# Shaping a minibinder for a mycobacterial exonuclease domain

How does a small protein hold on to a surface where β-strands, loops and helices meet? Backbone groups need hydrogen-bond partners, oily side chains need cover, and charges must be repaid for any water they give up. That is the problem posed by this site on an exonuclease domain-containing protein from Mycobacteriaceae. Every structure and binding effect described here is calculated, and none has been measured.

The target: MTDIVFMDTETLGLDIDAPIWEFAAIRRSVETGKESRLHLFIDHSPDSWIASPDLPAEFIADYKRRYRILDSCTRELAADLISSFLDGRPHIIGAVPNFDTERISHQLLRPARIPDPWHYHLIDVENLVAGYLAARGELIPPPWKSDQLSAAVGVDPNDFGRHTAMGDVLWTRAQWDAVMGARA

The starting minibinder: MVEVEIRAMRVRSSNGRFLEVVLFYFEDGSVIYLIVDKNGKPRFAKDEEELEEALEEMAKENGVDLDVFRR

Computed backbone of the complex, before any changes:
């Protein structure tokens, strides 16, 4: 059995090159159930990205409030820490986790010549929740609203620091536990 | 529940260069520091006093001026 990792990033847009500026992950040991966390702010060049009309003002305000250069690390250190934290090819769990894995690989790992460290089976928590609801006769067809899926399994998104990397990790973990704990 | 939380930060010098520090926060409230050295072996420090001593030594070794040690 393989460890699982709840993971999220914050970027300055949807483009593959839009800089990752925050990374958060919670790793759960399959053997002990104990958890460890990695939480980084990552160096980048913000100027053209934060001037873009594509970023909602709320996200820009949050970025300006939370990002501090002295609380950050270089991309090279981030790549080392992330790859070490993900040792053993754990399954990545997230909301649309391929968004995050593709950007981490493109912006951080490949430039450092580090192979992708995660298991190739990514776990989309929204797909998991939707399948769980369908099995209970409560099918919600796509496209989903993330808050609707979360609420349907008893997880209030307002209990979390939504749209922060660690807040969304905690929110994802709560949804996983609601679905997978119910089967225990 | 949380066995360890890992973070990173930078220590700025007066000449605009940085030393990087990885922080390990443990369940018992203790913090251990790993000072990154791109030219040699990284240094562990078990508290803030050891951290300051290690930063001073590594700054001399790497030609970093530590006139300003502020977050």
């Amino acid at each position: 059995m393989t460890d699982i990792v709840f993971m999220d990033t914050e970027t300055l847009g949807l483009d593959i090159d839009a800089p990752i500026w925050e990374f958060a992950a919670i790793r759960r040991s399959v053997e002990t159930g104990k958890e460890s966390r990695l939480h980084l702010f990552i160096d980048h060049s913000p100027d053209s990205w934060i001037a873009s009309p594509d970023l909602p003002a709320e996200f820009i305000a949050d970025y300006k409030r939370r990002y501090r250069i002295l609380d950050s690390c270089t991309r090279e250190l981030a790549a080392d820490l992330i790859s070490s934290f993900l040792d053993g090819r754990p399954h990545i769990i997230g909301a649309v986790p391929n968004f995050d894995t593709e950007r981490i690989s493109h912006q951080l790992l490949r430039p450092a010549r580090i192979p992708d460290p995660w298991h190739y089976h990514l776990i989309d928590v929204e797909n998991l929740v939707a399948g769980y609801l369908a099995a209970r006769g409560e099918l919600i067809p796509p496209p989903w609203k993330s808050d609707q899926l979360s609420a349907a399994v008893g997880v209030d998104p307002n209990d979390f620091g939504r749209h922060t990397a660690m807040g969304d990790v905690l929110w994802t973990r709560a949804q996983w536990d609601a679905v997978m704990g119910a089967r225990a | 529940m949380v066995e360890v939380e890992i973070r990173a930060m930078r220590v700025r010098s007066s000449n605009g260069r940085f030393l990087e520090v990885v922080l390990f926060y443990f369940e018992d409230g203790s913090v251990i520091y790993l000072i990154v050295d791109k030219n040699g072996k990284p240094r562990f420090a078990k508290d803030e006093e050891e951290l300051e001593e290690a930063l001073e030594e590594m700054a001399k070794e790497n030609g970093v001026d530590l006139d300003v040690f502020r977050r």

At the outset, the binder's first strand pairs its backbone with target Arg37 and His39, while its second and third strands meet target Leu77. Each round is compared with the best design so far, initially this one.

## I6Y

What happens when an aromatic ring replaces Ile6 in the binder's first strand? I6Y is predicted to be harmful. Tyrosine keeps isoleucine's backbone hydrogen bonds to target Arg37 and His39 and its contact with Leu38, and also reaches Phe85. However, binder Met1 loses its backbone bond to target Glu35, and binder Arg10 switches its own from target Leu70 to Ser72. The ring may be nudging the strand out of place.

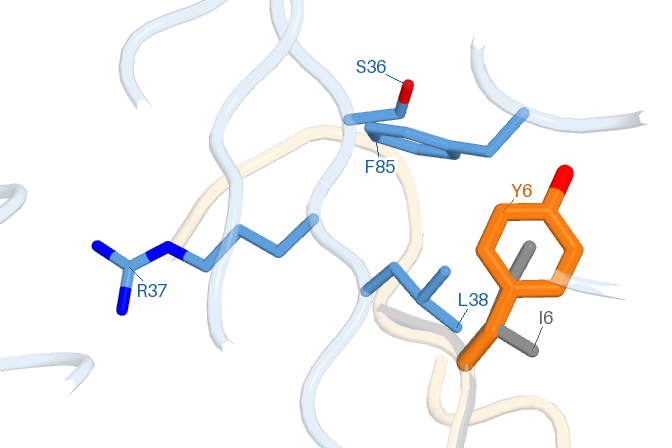
I6Y beside target Arg37, Leu38 and Phe85, with the old side chain gray, the new one orange and target residues blue. Each close-up shows one of several predicted models, with close polar atoms joined by dashes; only those that persist from model to model count as bonds in the text.

## E3D

Does shortening an acid in the binder's opening loop matter? E3D is predicted to be harmless, though it brings no gain and is not kept. Either residue bonds to target Glu35 backbone to backbone, which plausibly makes side-chain length unimportant.

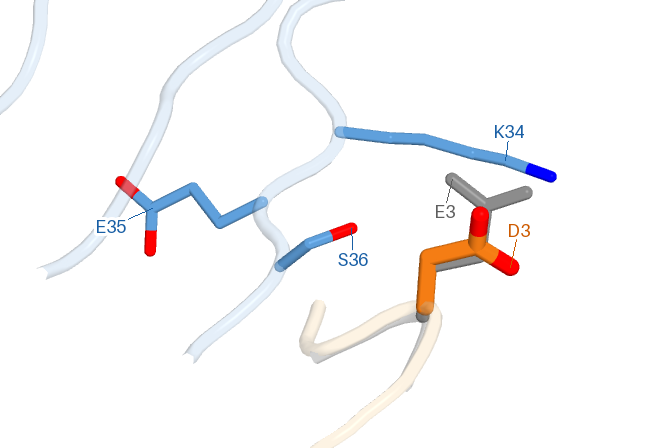
E3D near target Lys34, Glu35 and Ser36.

## V2L + E5F + R70S

What about two larger oily residues near the binder's beginning and a serine at its tail? The set is predicted to be harmless. Leu2 and Phe5 rest against target Arg37 as their predecessors do, and the ring also reaches His39. Binder position 70 has no lasting partner either way. The added contact brings no net benefit, and the starting design stays.

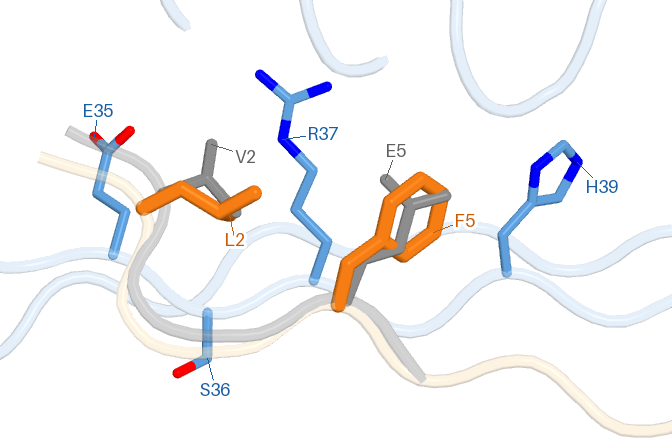
V2L and E5F near target Arg37 and His39.

## V2P + A8T + E20D

How does the binder fare with a proline in its opening loop, a hydroxyl in its first strand and a shorter acid in its second? Together they are predicted to be helpful, and this becomes the best design so far.

Pro2 keeps valine's contact with target Arg37. Thr8 sits against target Cys73, as alanine does, and adds a hydrogen bond to the backbone of Asp71. Asp20 gives up glutamate's bond to the side chain of target Thr74, but retains the bond to its backbone and the contact with Leu77, and now meets Cys73. Short polar side chains may suit this loop by reaching its backbone without crowding it, although no single swap can be credited.

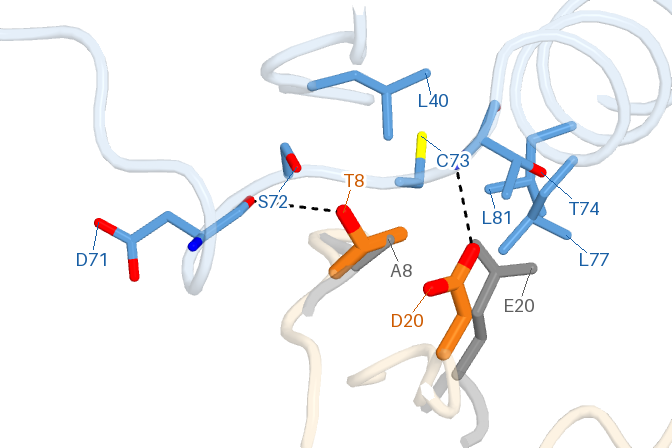
A8T and E20D near target Asp71, Cys73, Thr74 and Leu77.

## I6E + R10H + D20W

Can the first two strands take a new acid and two rings? The combination is predicted to be severely harmful, and no reliable bound arrangement emerges. It replaces the isoleucine against target Leu38, the arginine that forms a salt bridge with Asp43, and the aspartate bonded to the Thr74 backbone. Any of these could matter, so the blame cannot be divided.

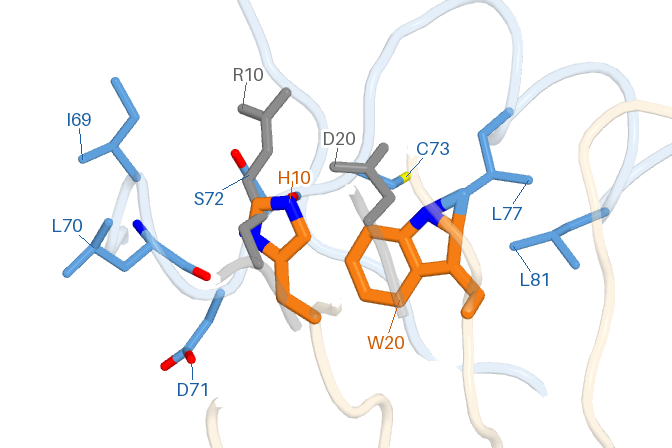
R10H and D20W near target Leu70, Cys73 and Leu77.

## E3Y + I6Y + T8L

Is there room for more bulk along the binder's leading stretch? These swaps are predicted to be very harmful, leaving the docking uncertain. Beforehand, Glu3 touches target Lys34, Ile6 meets Leu38, and Thr8 lies against Cys73 while bonding to Asp71. Leucine cannot supply that side-chain bond and may crowd the loop. I6Y is already unfavorable alone, however, so leucine need not be the main cause.

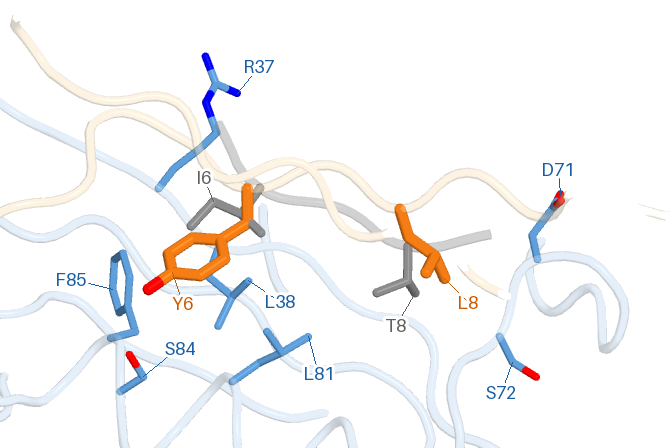
I6Y and T8L near target Leu38, Asp71 and Phe85.

## E3Y + I6E + M9R

What if tyrosine at position 3 comes with two new charges in the first strand? The result is again predicted to be strongly harmful. Tyr3 only grazes the target, without glutamate's contact with Lys34 or backbone bond to Glu35, and binder Pro2 leaves target Arg37. Arg9, like methionine, merely brushes the target loop around Asp71. Glu6 preserves the strand pairing but puts a carboxylate against oily target Leu38, a likely cost that this round cannot isolate.

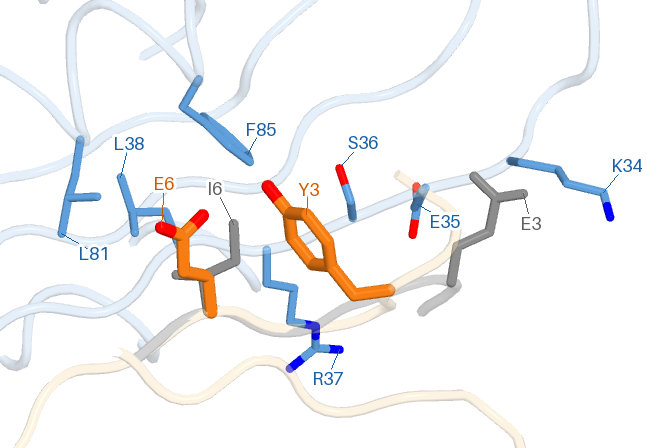
E3Y and I6E near target Lys34, Glu35 and Leu38.

## K38M

Does removing a charge from a binder loop change anything? K38M is predicted to be harmless. Neither side chain makes lasting contact with the target, which probably explains the indifference. Lysine stays.

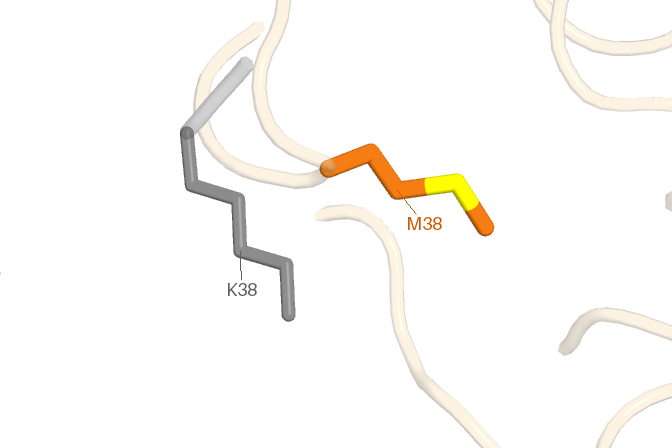
K38M in superimposed designs, with no target residue close enough to draw.

## R10Y

Can tyrosine stand in for arginine in the first strand? The swap is predicted to be harmful. Tyr10 keeps the backbone bond to target Leu70 and lies against Ile69 and Leu70, but loses arginine's salt bridge to Asp43 and hydrogen bond to Ser72. Binder Arg17 picks up both partners, while binder Phe18 loses touch with target Ile69 and Leu70. The rearrangement apparently falls short of having the positive charge at position 10.

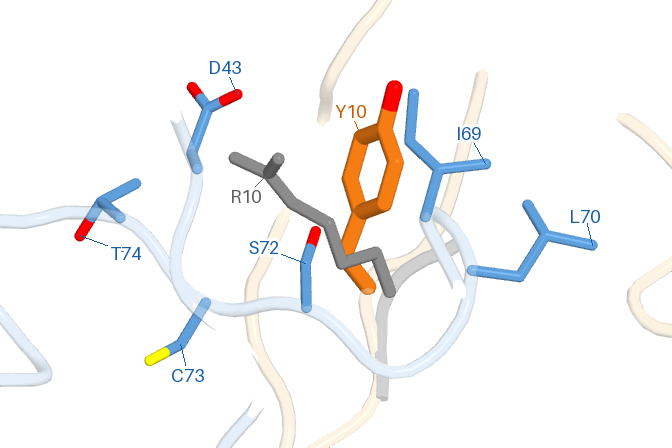
R10Y near target Asp43, Ile69, Leu70 and Ser72.

## P42S

What does serine do in place of proline in the binder's fourth strand? P42S is predicted to be helpful and joins the best design so far. Neither residue holds a contact with the target. Elsewhere, binder Phe18 trades target Ile69 for Thr74, and binder Arg10 lets go of target Ser72. These shifts do not clearly explain the gain. Serine restores the backbone NH that proline lacks, so it may steady the binder's own sheet.

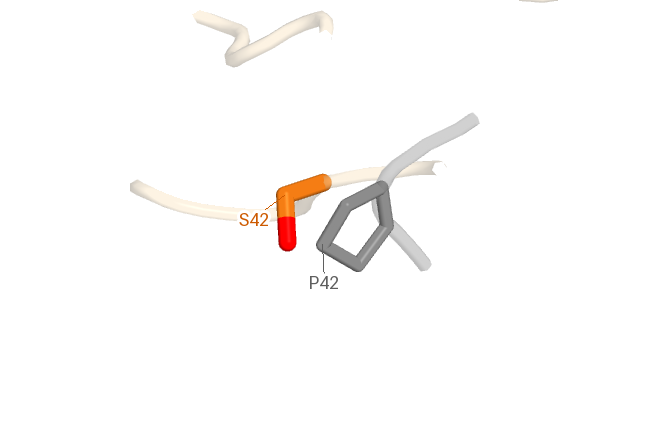
P42S, with no target residue close enough to draw.

## L34M

Does a more flexible oily residue alter the third strand's role? L34M is predicted to be harmless but is not carried forward. Neither residue engages the target, and methionine presumably does leucine's job within the binder.

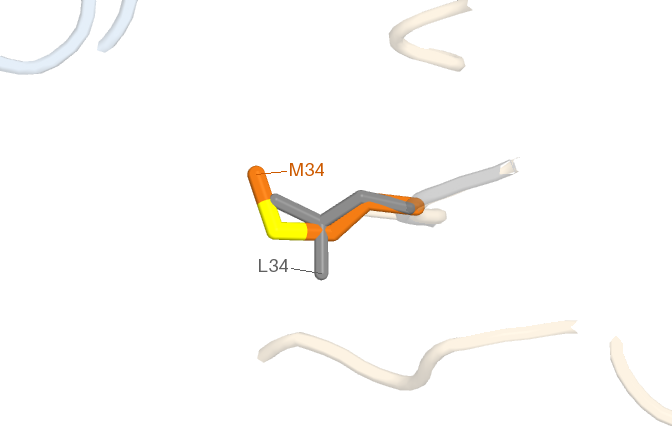
L34M, with no target residue close enough to draw.

## R7I

Isoleucine generally favors β-strands, so how does it serve at binder position 7? R7I is predicted to be highly harmful, with no dependable placement on the target. Arg7 lies against target His39, and a short, branched residue may be unable to cover that ring as arginine does. This contact alone hardly explains so large a loss, and the missing charge may also matter.

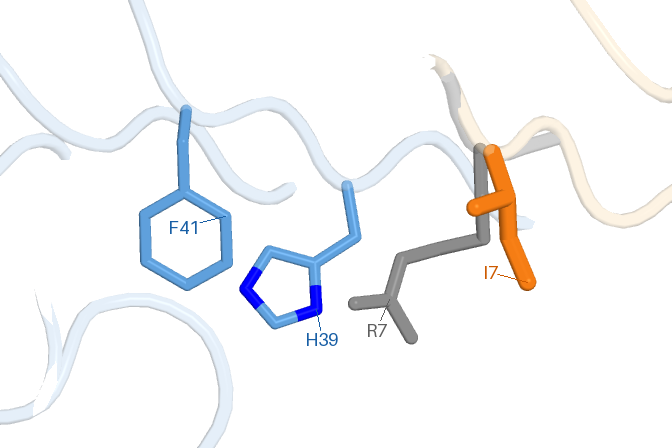
R7I near target His39 and Phe41.

## T8F

Will binder position 8 accept a ring? T8F is predicted to be deeply harmful, and the complex can no longer be modelled with confidence. Threonine nestles against target Cys73, as the original alanine does. Both are small, which suggests that phenylalanine exceeds the available space.

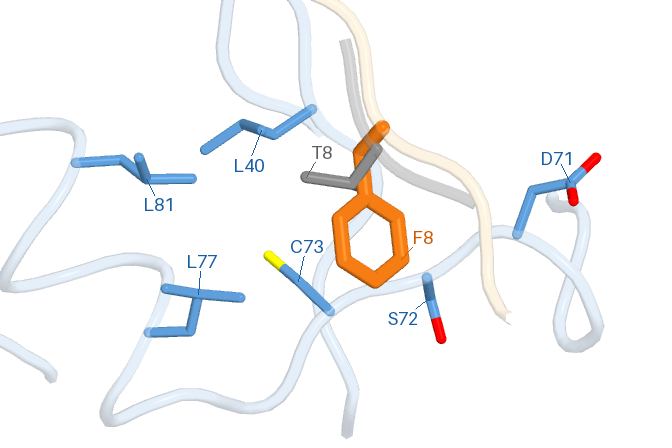
T8F near target Leu40, Cys73, Leu77 and Leu81.

## T8D + M9F + R10S

What follows from rewriting three neighbors in the first strand? The trio is predicted to be very harmful, yielding no trustworthy docking. It puts a charge where Thr8 meets target Cys73, adds a ring where Met9 skims Leu70, and removes the arginine that pairs with Asp43. Burying an acid and losing a salt bridge are both plausible, inseparable causes.

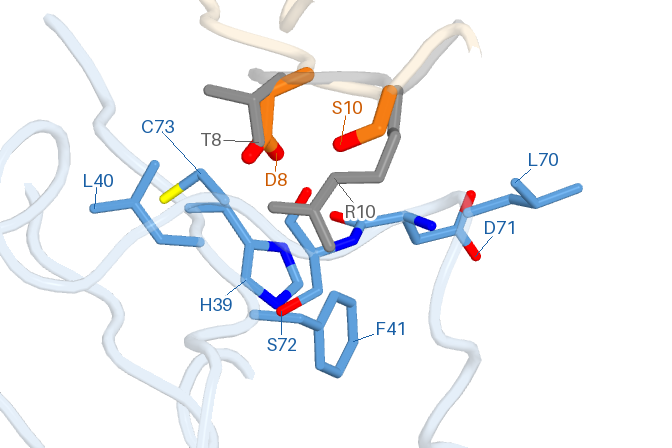
T8D and R10S in superimposed designs, near target Leu40, Leu70 and Cys73.

## V22N

Can a polar residue of similar size replace valine in the second strand? The prediction is that V22N is severely harmful, with the binder's position left unresolved. Val22 rests against target Leu77 and Leu81. Asparagine's amide would probably shed water there without finding hydrogen-bond partners, and it is also a poorer strand former.

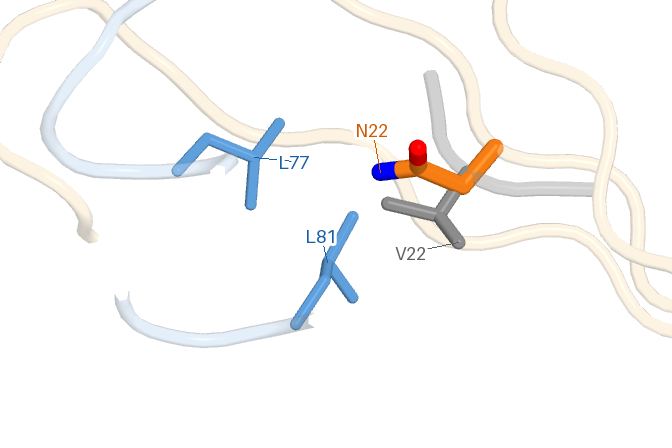
V22N in superimposed designs, near target Leu77 and Leu81.

## R71L

Does the binder's terminal residue need its charge? R71L is predicted to be harmless. Neither version settles against the target, so there seems little to gain or lose, and arginine remains.

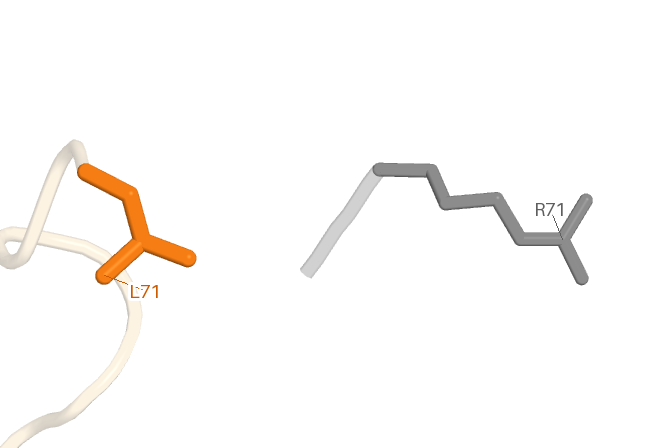
R71L in superimposed designs, with no target residue close enough to draw.

## E61K

What about reversing a charge on the binder's helix? E61K is predicted to be harmless too, and is not adopted. Neither glutamate nor lysine has a regular partner on the target, consistent with a position outside the interface.

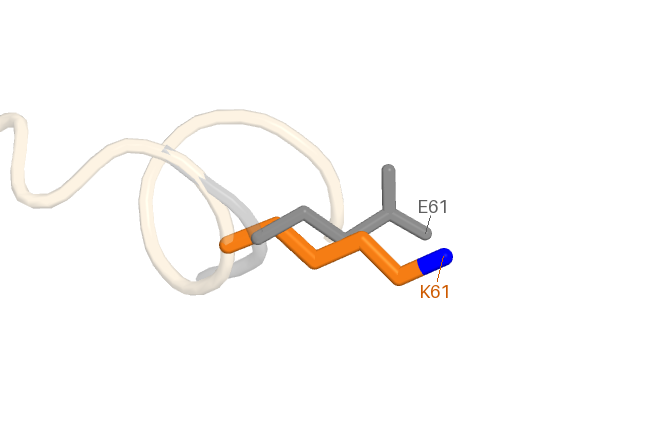
E61K, with no target residue close enough to draw.

## What this target wants from a binder

The best design overall carries V2P + A8T + E20D + P42S. It is predicted to bind better than the start, through a confidently modelled interface.

Its sequence: MPEVEIRTMRVRSSNGRFLDVVLFYFEDGSVIYLIVDKNGKSRFAKDEEELEEALEEMAKENGVDLDVFRR

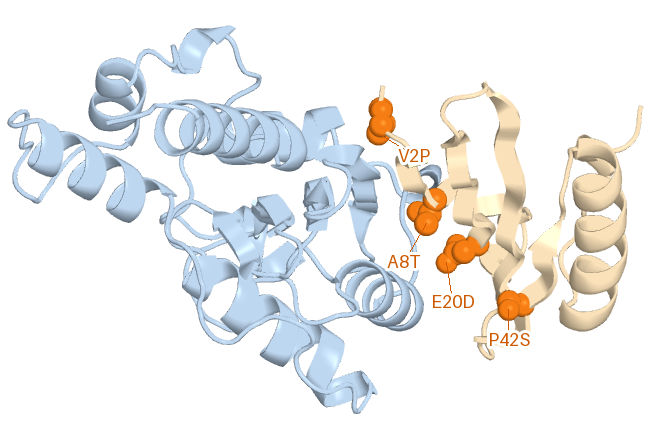
The final complex, with the target pale blue, the binder pale orange and side chains that differ from the start as orange spheres.

The predictions favor a binder strand whose positions 4 and 6 pair with the backbone of target Arg37 and His39. Along it, they prefer isoleucine at 6 against target Leu38, arginine at 7 against His39, a small residue at 8 beside Cys73, and arginine at 10 to pair with Asp43. From the neighboring strands, valines at 22 and 36 cover target Leu77, with Val22 also reaching Leu81, while an acid at 20 bonds to the Thr74 backbone. Away from the contact surface, serine is favored over proline at binder position 42.

The same predictions argue against large rings at binder positions 6, 8 and 10, isoleucine at 7, and a polar amide at 22. Acids at 6 or 8 are suspect, though they appear only alongside other swaps. The changes tried at binder positions 34, 38, 61 and 71 make little computed difference.